The target is an acyltransferase from Gammaproteobacteria.

Target sequence: MKNFFFKKIYIKLFGKIAYAKRIGVKIGEGCRIYISSWGTEPDMVEVGNNVTITSEVVILTHDGSTCLITDSNGDRYYRYAPVKIGDNVFIGYRSIILPGIEIGNNVIVAAGSVVTKSIPDNSVVAGNPAKVIKTFDEYREKIMSS

Starting minibinder: MSEVVSQLILTDKDGNVETLPVAEDLIDFVIEVFKEAVKNGEIEGVDPKIVISKDASEEYVKKLEELLEIIKKQ

Predicted complex (target, then binder):
Amino acid sequence: MKNFFFKKIYIKLFGKIAYAKRIGVKIGEGCRIYISSWGTEPDMVEVGNNVTITSEVVILTHDGSTCLITDSNGDRYYRYAPVKIGDNVFIGYRSIILPGIEIGNNVIVAAGSVVTKSIPDNSVVAGNPAKVIKTFDEYREKIMSS
Amino acid sequence: MSEVVSQLILTDKDGNVETLPVAEDLIDFVIEVFKEAVKNGEIEGVDPKIVISKDASEEYVKKLEELLEIIKKQ
Repeated sequence: MKNFFFKKIYIKLFGKIAYAKRIGVKIGEGCRIYISSWGTEPDMVEVGNNVTITSEVVILTHDGSTCLITDSNGDRYYRYAPVKIGDNVFIGYRSIILPGIEIGNNVIVAAGSVVTKSIPDNSVVAGNPAKVIKTFDEYREKIMSS
Repeated sequence: MSEVVSQLILTDKDGNVETLPVAEDLIDFVIEVFKEAVKNGEIEGVDPKIVISKDASEEYVKKLEELLEIIKKQ
């Protein structure tokens, strides 16, 4: 869908998840999706079940900086890499997910994080660059004991 | 939840084609959305066509025709 007007109308009629699926994003069940933009290669993005993607999250499937690197013919290099998000994942406000990232199951990405490396199952990550700060199990126990 | 669905086909000035499903139970909402878009100047140079469902009621067909006229008025 190339027309910005069409994107707006489609989202108003059918919602953000239906629009994402129409443009090629794979999305499982039980998701809460608060973004409408999926980068330049939406068909390279896969989202599992029970995933929350909060506002202003950016998912990248293309490394644009390679445009500064040219081959012997003057042609620019292009790098595309898929993004896969597992099940039971929460991606906090204004986080950025770089190309080629796989996020496992039971993961929290804290608000404002920049995910530069794939994240294993059972993790809470934060920061720029994002680092694992605790396991999801530890987070769950802390919440349940409060 | 409607089983009666027509297809609204929109072609822009550059020849790009997009298709929207328009279910009978959503037609009033679709008309409202397009009325607002026309009012706001958000539709330019779009040529509409509708492939009407074979099971469409007369009332639904009249509303599909209204939708076409709304889009064409730009």

The structures we will discuss were computed rather than measured, so every effect on binding is a prediction.

## Design 1: Leu10, Asn16, Phe34

We begin with the binder's Leu10 to Ile, Asn16 to Met and Phe34 to Leu. The modelled interface deteriorated sharply, and the starting design remained the working design. Phe34, in the first helix, had rested against the target's Ile9, while the other two, both strand residues, had made little or no contact. The variant could not be placed reliably, leaving no new contacts to explain why.

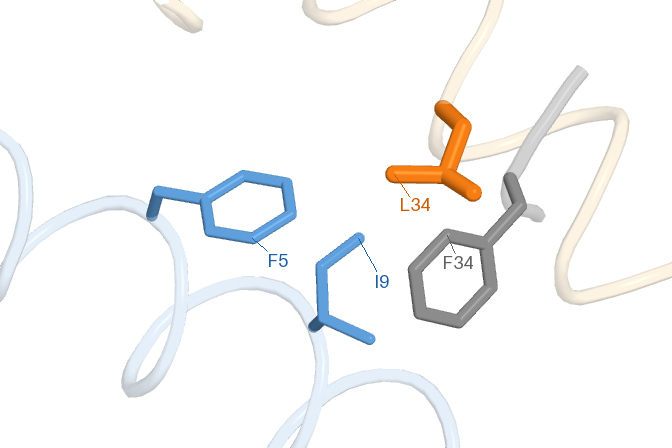
Phe34 to Leu near the target's Phe5 and Ile9, with the old side chain gray, the new one orange and target residues blue. The close-ups each come from a single predicted structure, whose polar contacts are dashed; the text counts only contacts that most of the models share.

## Design 2: Asn16, Glu18, Pro21

On the binder's second strand, Asn16 went to Thr, Glu18 to Ile and Pro21 to Ile. The modelled interface deteriorated greatly. Glu18 had formed a salt bridge with the target's Arg22, which isoleucine cannot do, and Pro21 had lain against the target's Phe14. Either change might have mattered, but the pose was too uncertain to tell.

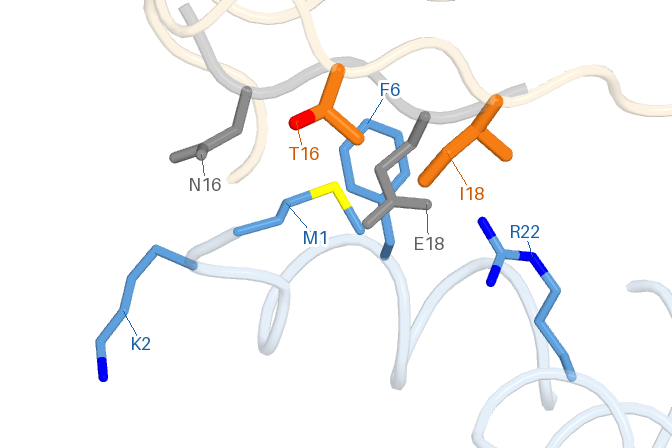
Glu18 to Ile and Asn16 to Thr, with the target's Met1, Lys2, Phe6 and Arg22.

## Design 3: Ile43

Next came Ile43 to Met, in a binder loop. The modelled interface improved, and this became the working design. Isoleucine had leaned on the target's Phe5, whereas methionine only grazed its Ile9, and the binder's Val33 lost contact with Ile9. Perhaps a flexible, unbranched side chain suited the loop, but the contacts do not explain the gain.

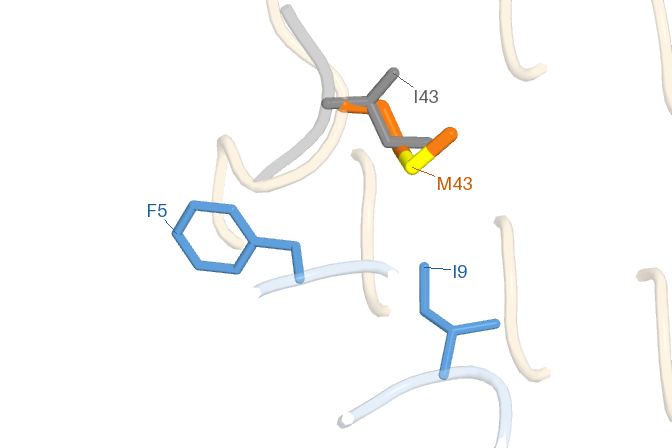
Ile43 to Met beside the target's Phe5 and Ile9.

## Design 4: Glu18, Val33, Ala37

This design combined the binder's Glu18 to Asp with Val33 to Thr and Ala37 to Ser in the first helix. The result was a large deterioration of the modelled interface. Asp18 kept the bridge to the target's Arg22 and traded Met1 for Phe5, and both helix positions kept their partners. The binder gained other contacts with the target's Phe5 and Phe6, but its Leu20 left Phe6 and Leu13, and its Glu42 left Phe5. Those losses may have outweighed the gains.

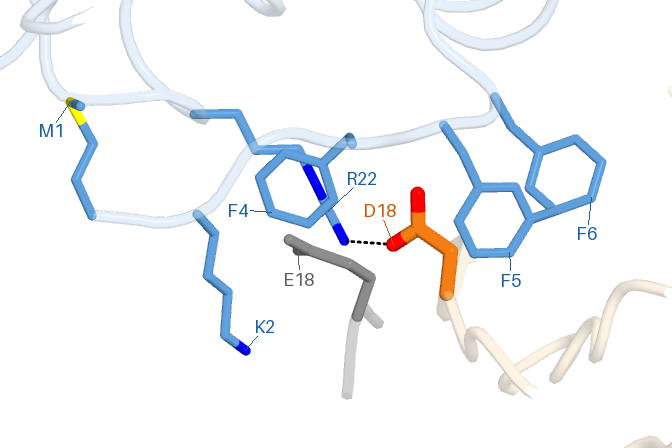
Glu18 to Asp among the target's Met1, Phe4, Phe5, Phe6 and Arg22.

## Design 5: Phe29, Glu42, Met43

Here the binder took Phe29 to Leu, Glu42 to Lys and Met43 to Val. The modelled interface deteriorated severely. Phe29, in the first helix, had covered the target's Lys12 and Leu13, and the loop residue Glu42 had paired with its Lys8. Lysine facing lysine could repel, though without a trustworthy pose that remains a guess.

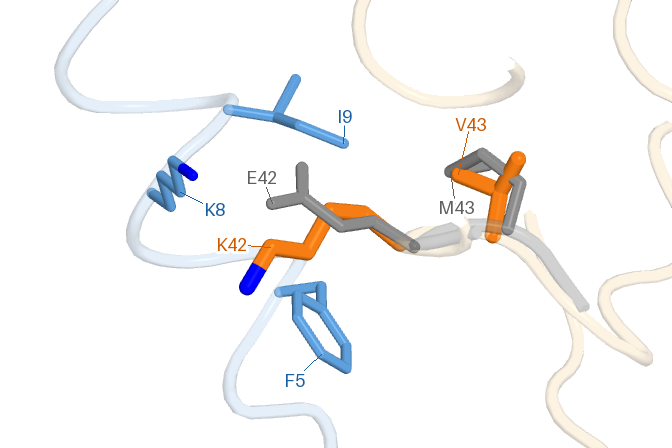
Glu42 to Lys and Met43 to Val, laid onto the earlier pose, with the target's Phe5, Lys8 and Ile9.

## Design 6: Glu18

What about the binder's Glu18 to Asp alone? The modelled interface deteriorated. The shorter acid lay against the target's Phe4, Phe5 and Phe6 and hydrogen-bonded to the Phe5 backbone, but gave up Met1 and the Arg22 salt bridge. The binder's Leu20 also left the target's Leu13, and Glu42 left Phe5. In this setting, the new contacts apparently did not repay the losses.

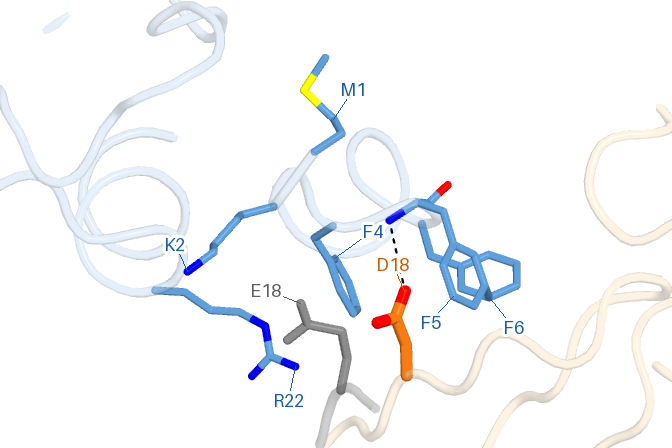
Glu18 to Asp, with the target's Met1, Phe4, Phe5, Phe6 and Arg22.

## Design 7: Asp12, Pro21, Val33

The binder changes were Asp12 to Leu in the first strand, Pro21 to Ala and Val33 to Leu. Together they made the modelled interface deteriorate markedly, and no dependable pose emerged. Alanine offers less surface than proline for the target's Phe14, and leucine may have crowded the target's Lys12 and Leu13, where valine had sat. Neither idea was tested separately.

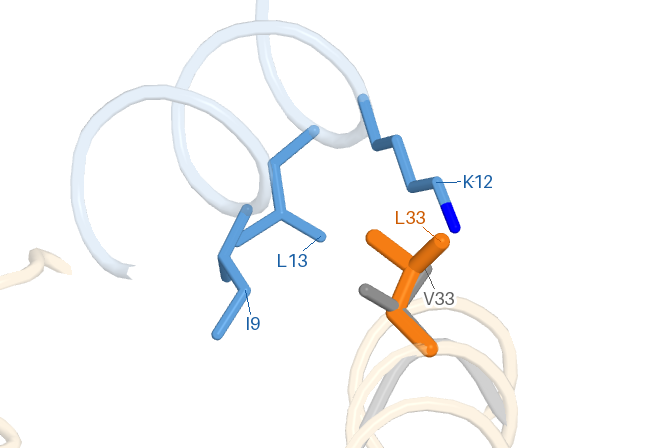
Val33 to Leu, laid onto the earlier pose, beside the target's Ile9, Lys12 and Leu13.

## Design 8: Leu20, Phe29, Met43

Now the binder's Leu20 went to Phe, Phe29 to Asp and Met43 back to Ile. The modelled interface deteriorated steeply. Leu20, on the second strand, had touched the target's Phe6 and Leu13, and Phe29 had shared Leu13. Extra bulk and a new charge could both disturb that hydrophobic patch, but the binder's placement was too doubtful to show it.

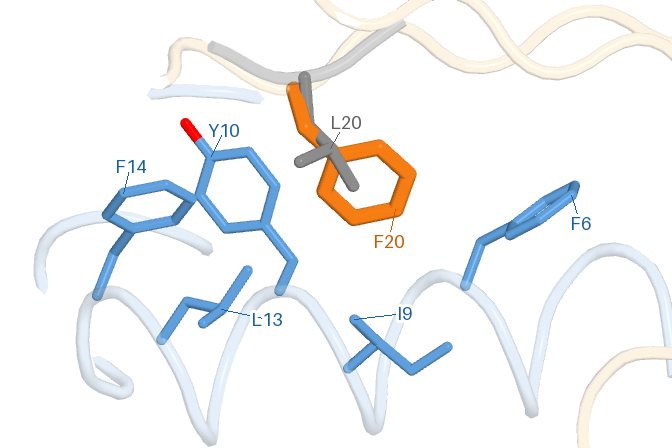
Leu20 to Phe among the target's Phe6, Ile9, Tyr10, Leu13 and Phe14.

## Design 9: Glu18, Leu26, Val33

This time Glu18 to Asp and Val33 to Thr came with Leu26 to Arg, in a binder loop. The modelled interface improved, giving a new working design. Asp18 exchanged the target's Arg22 bridge for hydrogen bonds to the backbone of Phe5 and Phe6. Arg26 hydrogen-bonded to the target's Leu13 backbone, where leucine had made no lasting contact. Thr33 added the target's Ile9, and the binder's Glu42 bridged to Lys12, although Leu20, Phe29 and Ala37 each lost some contact.

Notice that design 4 differed only in having Leu26 and Ser37. That points to Arg26, the retained Ala37, or both as the reason the outcomes diverged.

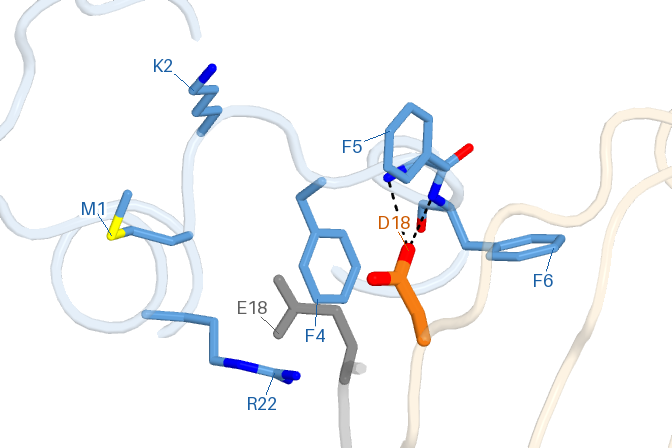
Glu18 to Asp shown with the target's Met1, Phe4, Phe5, Phe6 and Arg22.

## Design 10: Leu10, Thr19, Val30

With the binder's Leu10 to Phe, Thr19 to Asn and Val30 to Ile, the modelled interface deteriorated. Phe10 reached the target's Phe5 as well as Phe6, Asn19 on the second strand hydrogen-bonded to Arg22, and Ile30 in the first helix stayed on Leu13. However, the binder's Glu42 lost the target's Lys8 and its bridge to Lys12, which may have cost more than the additions brought.

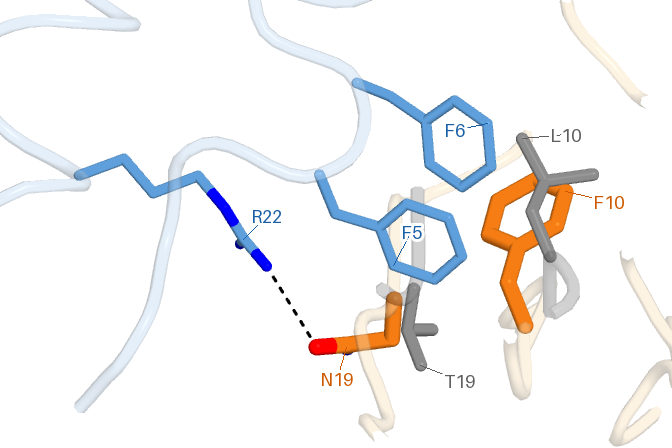
Leu10 to Phe and Thr19 to Asn, with the target's Phe5, Phe6 and Arg22.

## Design 11: Asp12, Val30, Ala37

We turn to the binder's Asp12 to Asn, Val30 to Thr and Ala37 to Ser. The modelled interface improved, and all three entered the working design. Asn12 settled against the target's Phe6, which aspartate had only brushed; a neutral amide may sit more easily beside an aromatic ring. Thr30 kept the target's Leu13, Ser37 skimmed Ile9 and Lys12, and the binder's Met43 closed onto Ile9. No single change can take the credit, but Ser37 was evidently tolerable here.

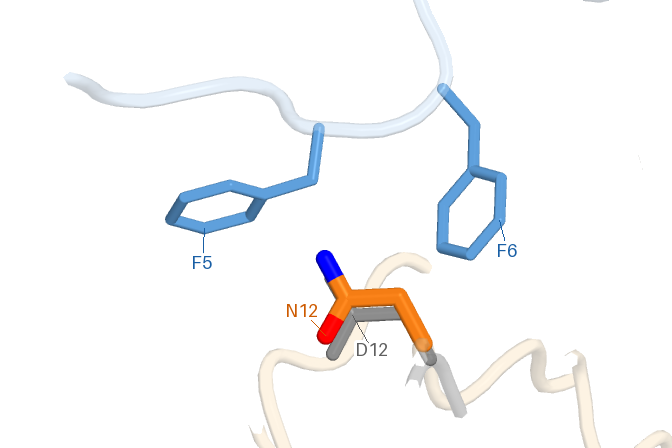
Asp12 to Asn beside the target's Phe5 and Phe6.

## Design 12: Met1

Changing the binder's Met1 to Gly left the modelled interface essentially unchanged, and it was not carried forward. Neither residue at this end of the chain made lasting contact with the target.

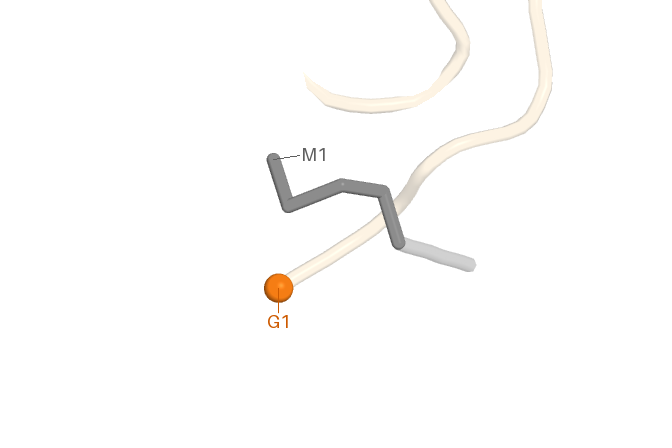
Met1 to Gly, with the old binder laid onto the new pose and no target residue close enough to draw.

## Design 13: Leu10, Asp18, Asn40

Next were the binder's Leu10 to Gln, Asp18 to Asn and Asn40 to Ser. The modelled interface deteriorated substantially. Polar Gln10 left the target's Phe6, and Asn18 lost the backbone bonds to Phe5 and Phe6, bonding to Asn3 instead. Ser40, in the first helix, lost a faint contact with the target's Lys12. The binder's Asn12, Asn16 and Phe34 also lost contacts, despite gains at Leu20 and Met43. A looser hold on the target's phenylalanine loop is a plausible cause.

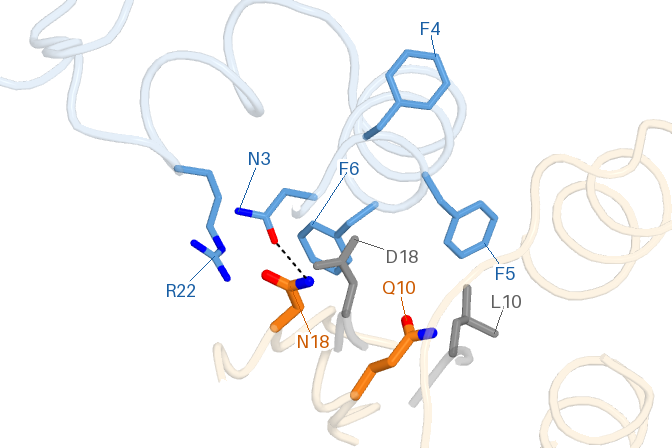
Asp18 to Asn and Leu10 to Gln, with the target's Asn3, Phe4, Phe5, Phe6 and Arg22.

## Design 14: Lys62

After Lys62 to Ala, in the binder's second helix, the modelled interface held steady, so Lys62 stayed. This position did not engage the target before or after.

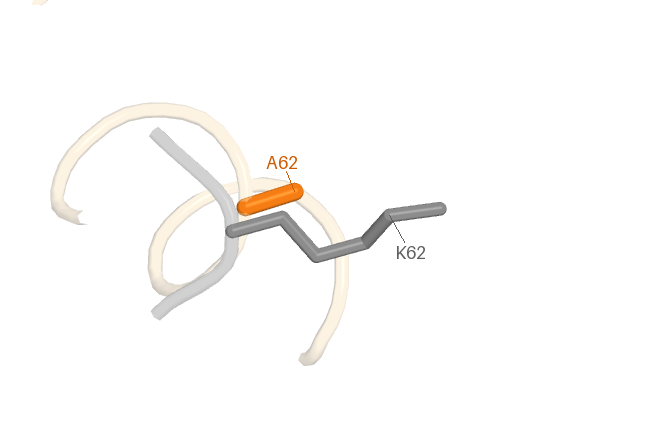
Lys62 to Ala, with no target residue near enough to draw.

## Design 15: Glu3

The binder's Glu3 to Asp made no appreciable difference to the modelled interface and was not kept. It shortened a loop side chain while preserving its charge, and neither acid had a steady target partner.

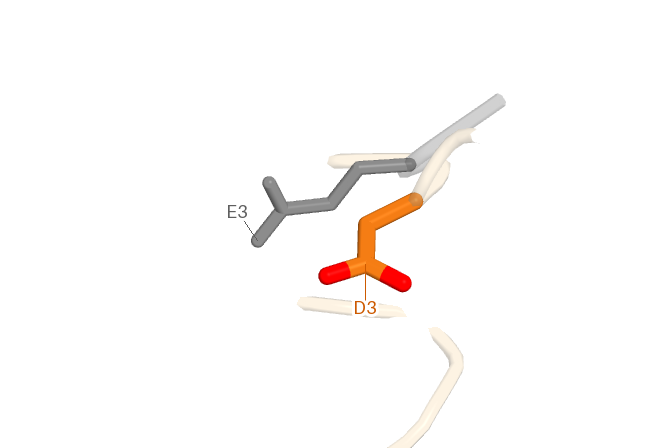
Glu3 to Asp, with no target residue in drawing range.

## Design 16: Phe34

When the binder's Phe34 went to Trp, the modelled interface deteriorated. Phenylalanine had spanned the target's Ile9 and Leu13, while tryptophan kept only Ile9. Since this change came alone, we can reasonably infer that the larger ring fitted less well between them.

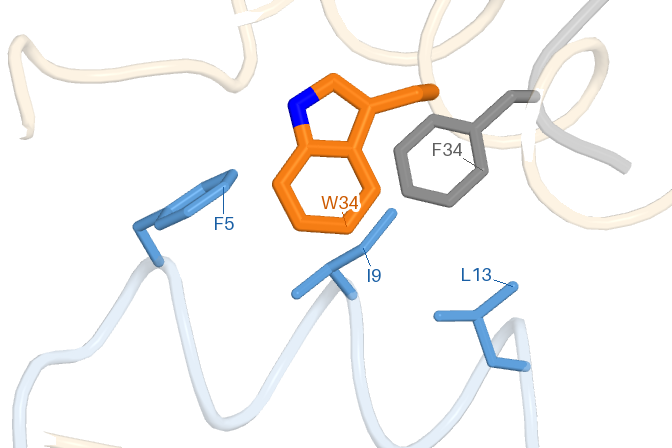
Phe34 to Trp, with the target's Phe5, Ile9 and Leu13.

## Design 17: Leu10, Asp18, Glu42

This design carried the binder's Leu10 to Gly, Asp18 back to Glu and Glu42 to Tyr. The modelled interface deteriorated. Gly10 scarcely reached the target's Phe6, and Glu18 stayed against the phenylalanines without bonding to their backbone. Tyr42 kept the target's Lys8 but could not form a salt bridge with Lys12. The binder's Glu36 took over that bridge, but Phe34 lost the target's Leu13. Any of these losses may have contributed.

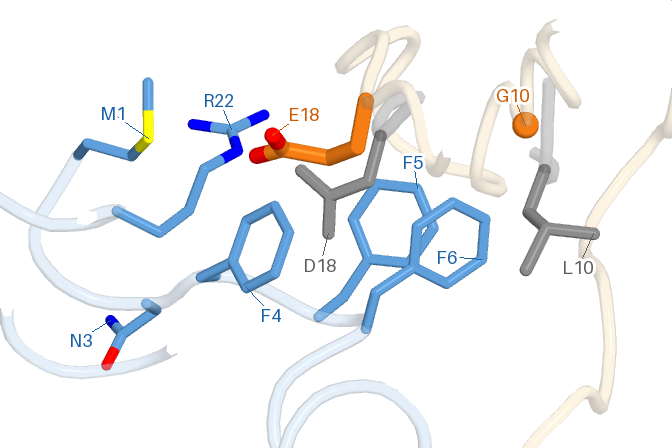
Asp18 to Glu and Leu10 to Gly, with the target's Asn3, Phe4, Phe5, Phe6 and Arg22.

## Design 18: Asp25

With the binder's Asp25 to Ser, the modelled interface stayed much the same, and so the working design stood. Removing this loop charge disturbed no steady contact with the target.

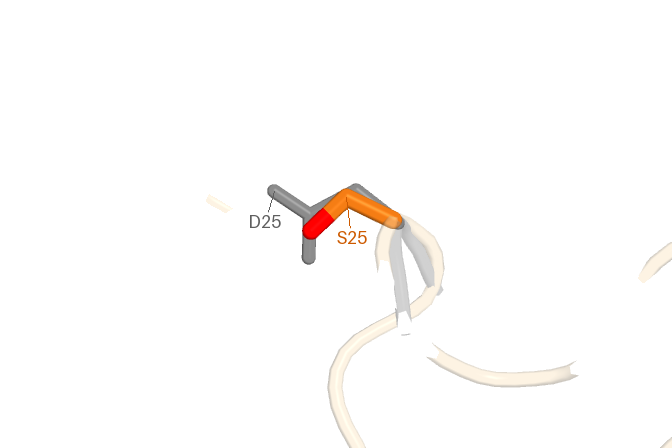
Asp25 to Ser, with no target residue close enough to show.

## What this target wants

The best overall was design 11, whose modelled interface was confidently predicted and greatly improved over the start. It carried Asp12 to Asn, Glu18 to Asp, Leu26 to Arg, Val30 to Thr, Val33 to Thr, Ala37 to Ser and Ile43 to Met.

Final sequence: MSEVVSQLILTNKDGNVDTLPVAEDRIDFTIETFKESVKNGEMEGVDPKIVISKDASEEYVKKLEELLEIIKKQ

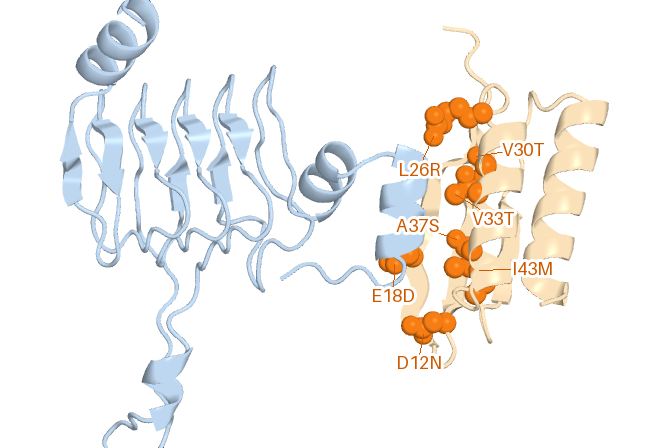
The final complex, with the target pale blue, the binder pale orange and side chains that differ from the start as orange spheres.

At the target's loop of Phe4, Phe5 and Phe6, the predictions favored a short acid at binder position 18 to bond to the backbone, though only alongside other changes. Around it, the binder's hydrophobic Leu10 and Val46 and neutral Asn12 and Asn16 lay against the phenylalanines.

Along the target's helical stretch, they favored nonpolar cover: the binder's Leu20 on Tyr10, Pro21 on Phe14, Phe29 on Leu13, Phe34 across Ile9 and Leu13, and Met43 on Ile9. Compact threonines suited binder positions 30 and 33, while Arg26 bonded to the target's Leu13 backbone and Glu42 paired with its Lys12.

The predictions argued most directly against tryptophan at binder position 34 and against introducing Asp18 alone. Replacing Leu10, Pro21, Phe29 or Glu42 always accompanied deterioration, but never as a lone change, so those warnings are less certain. Changes at binder positions 1, 3, 25 and 62 offered no predicted benefit.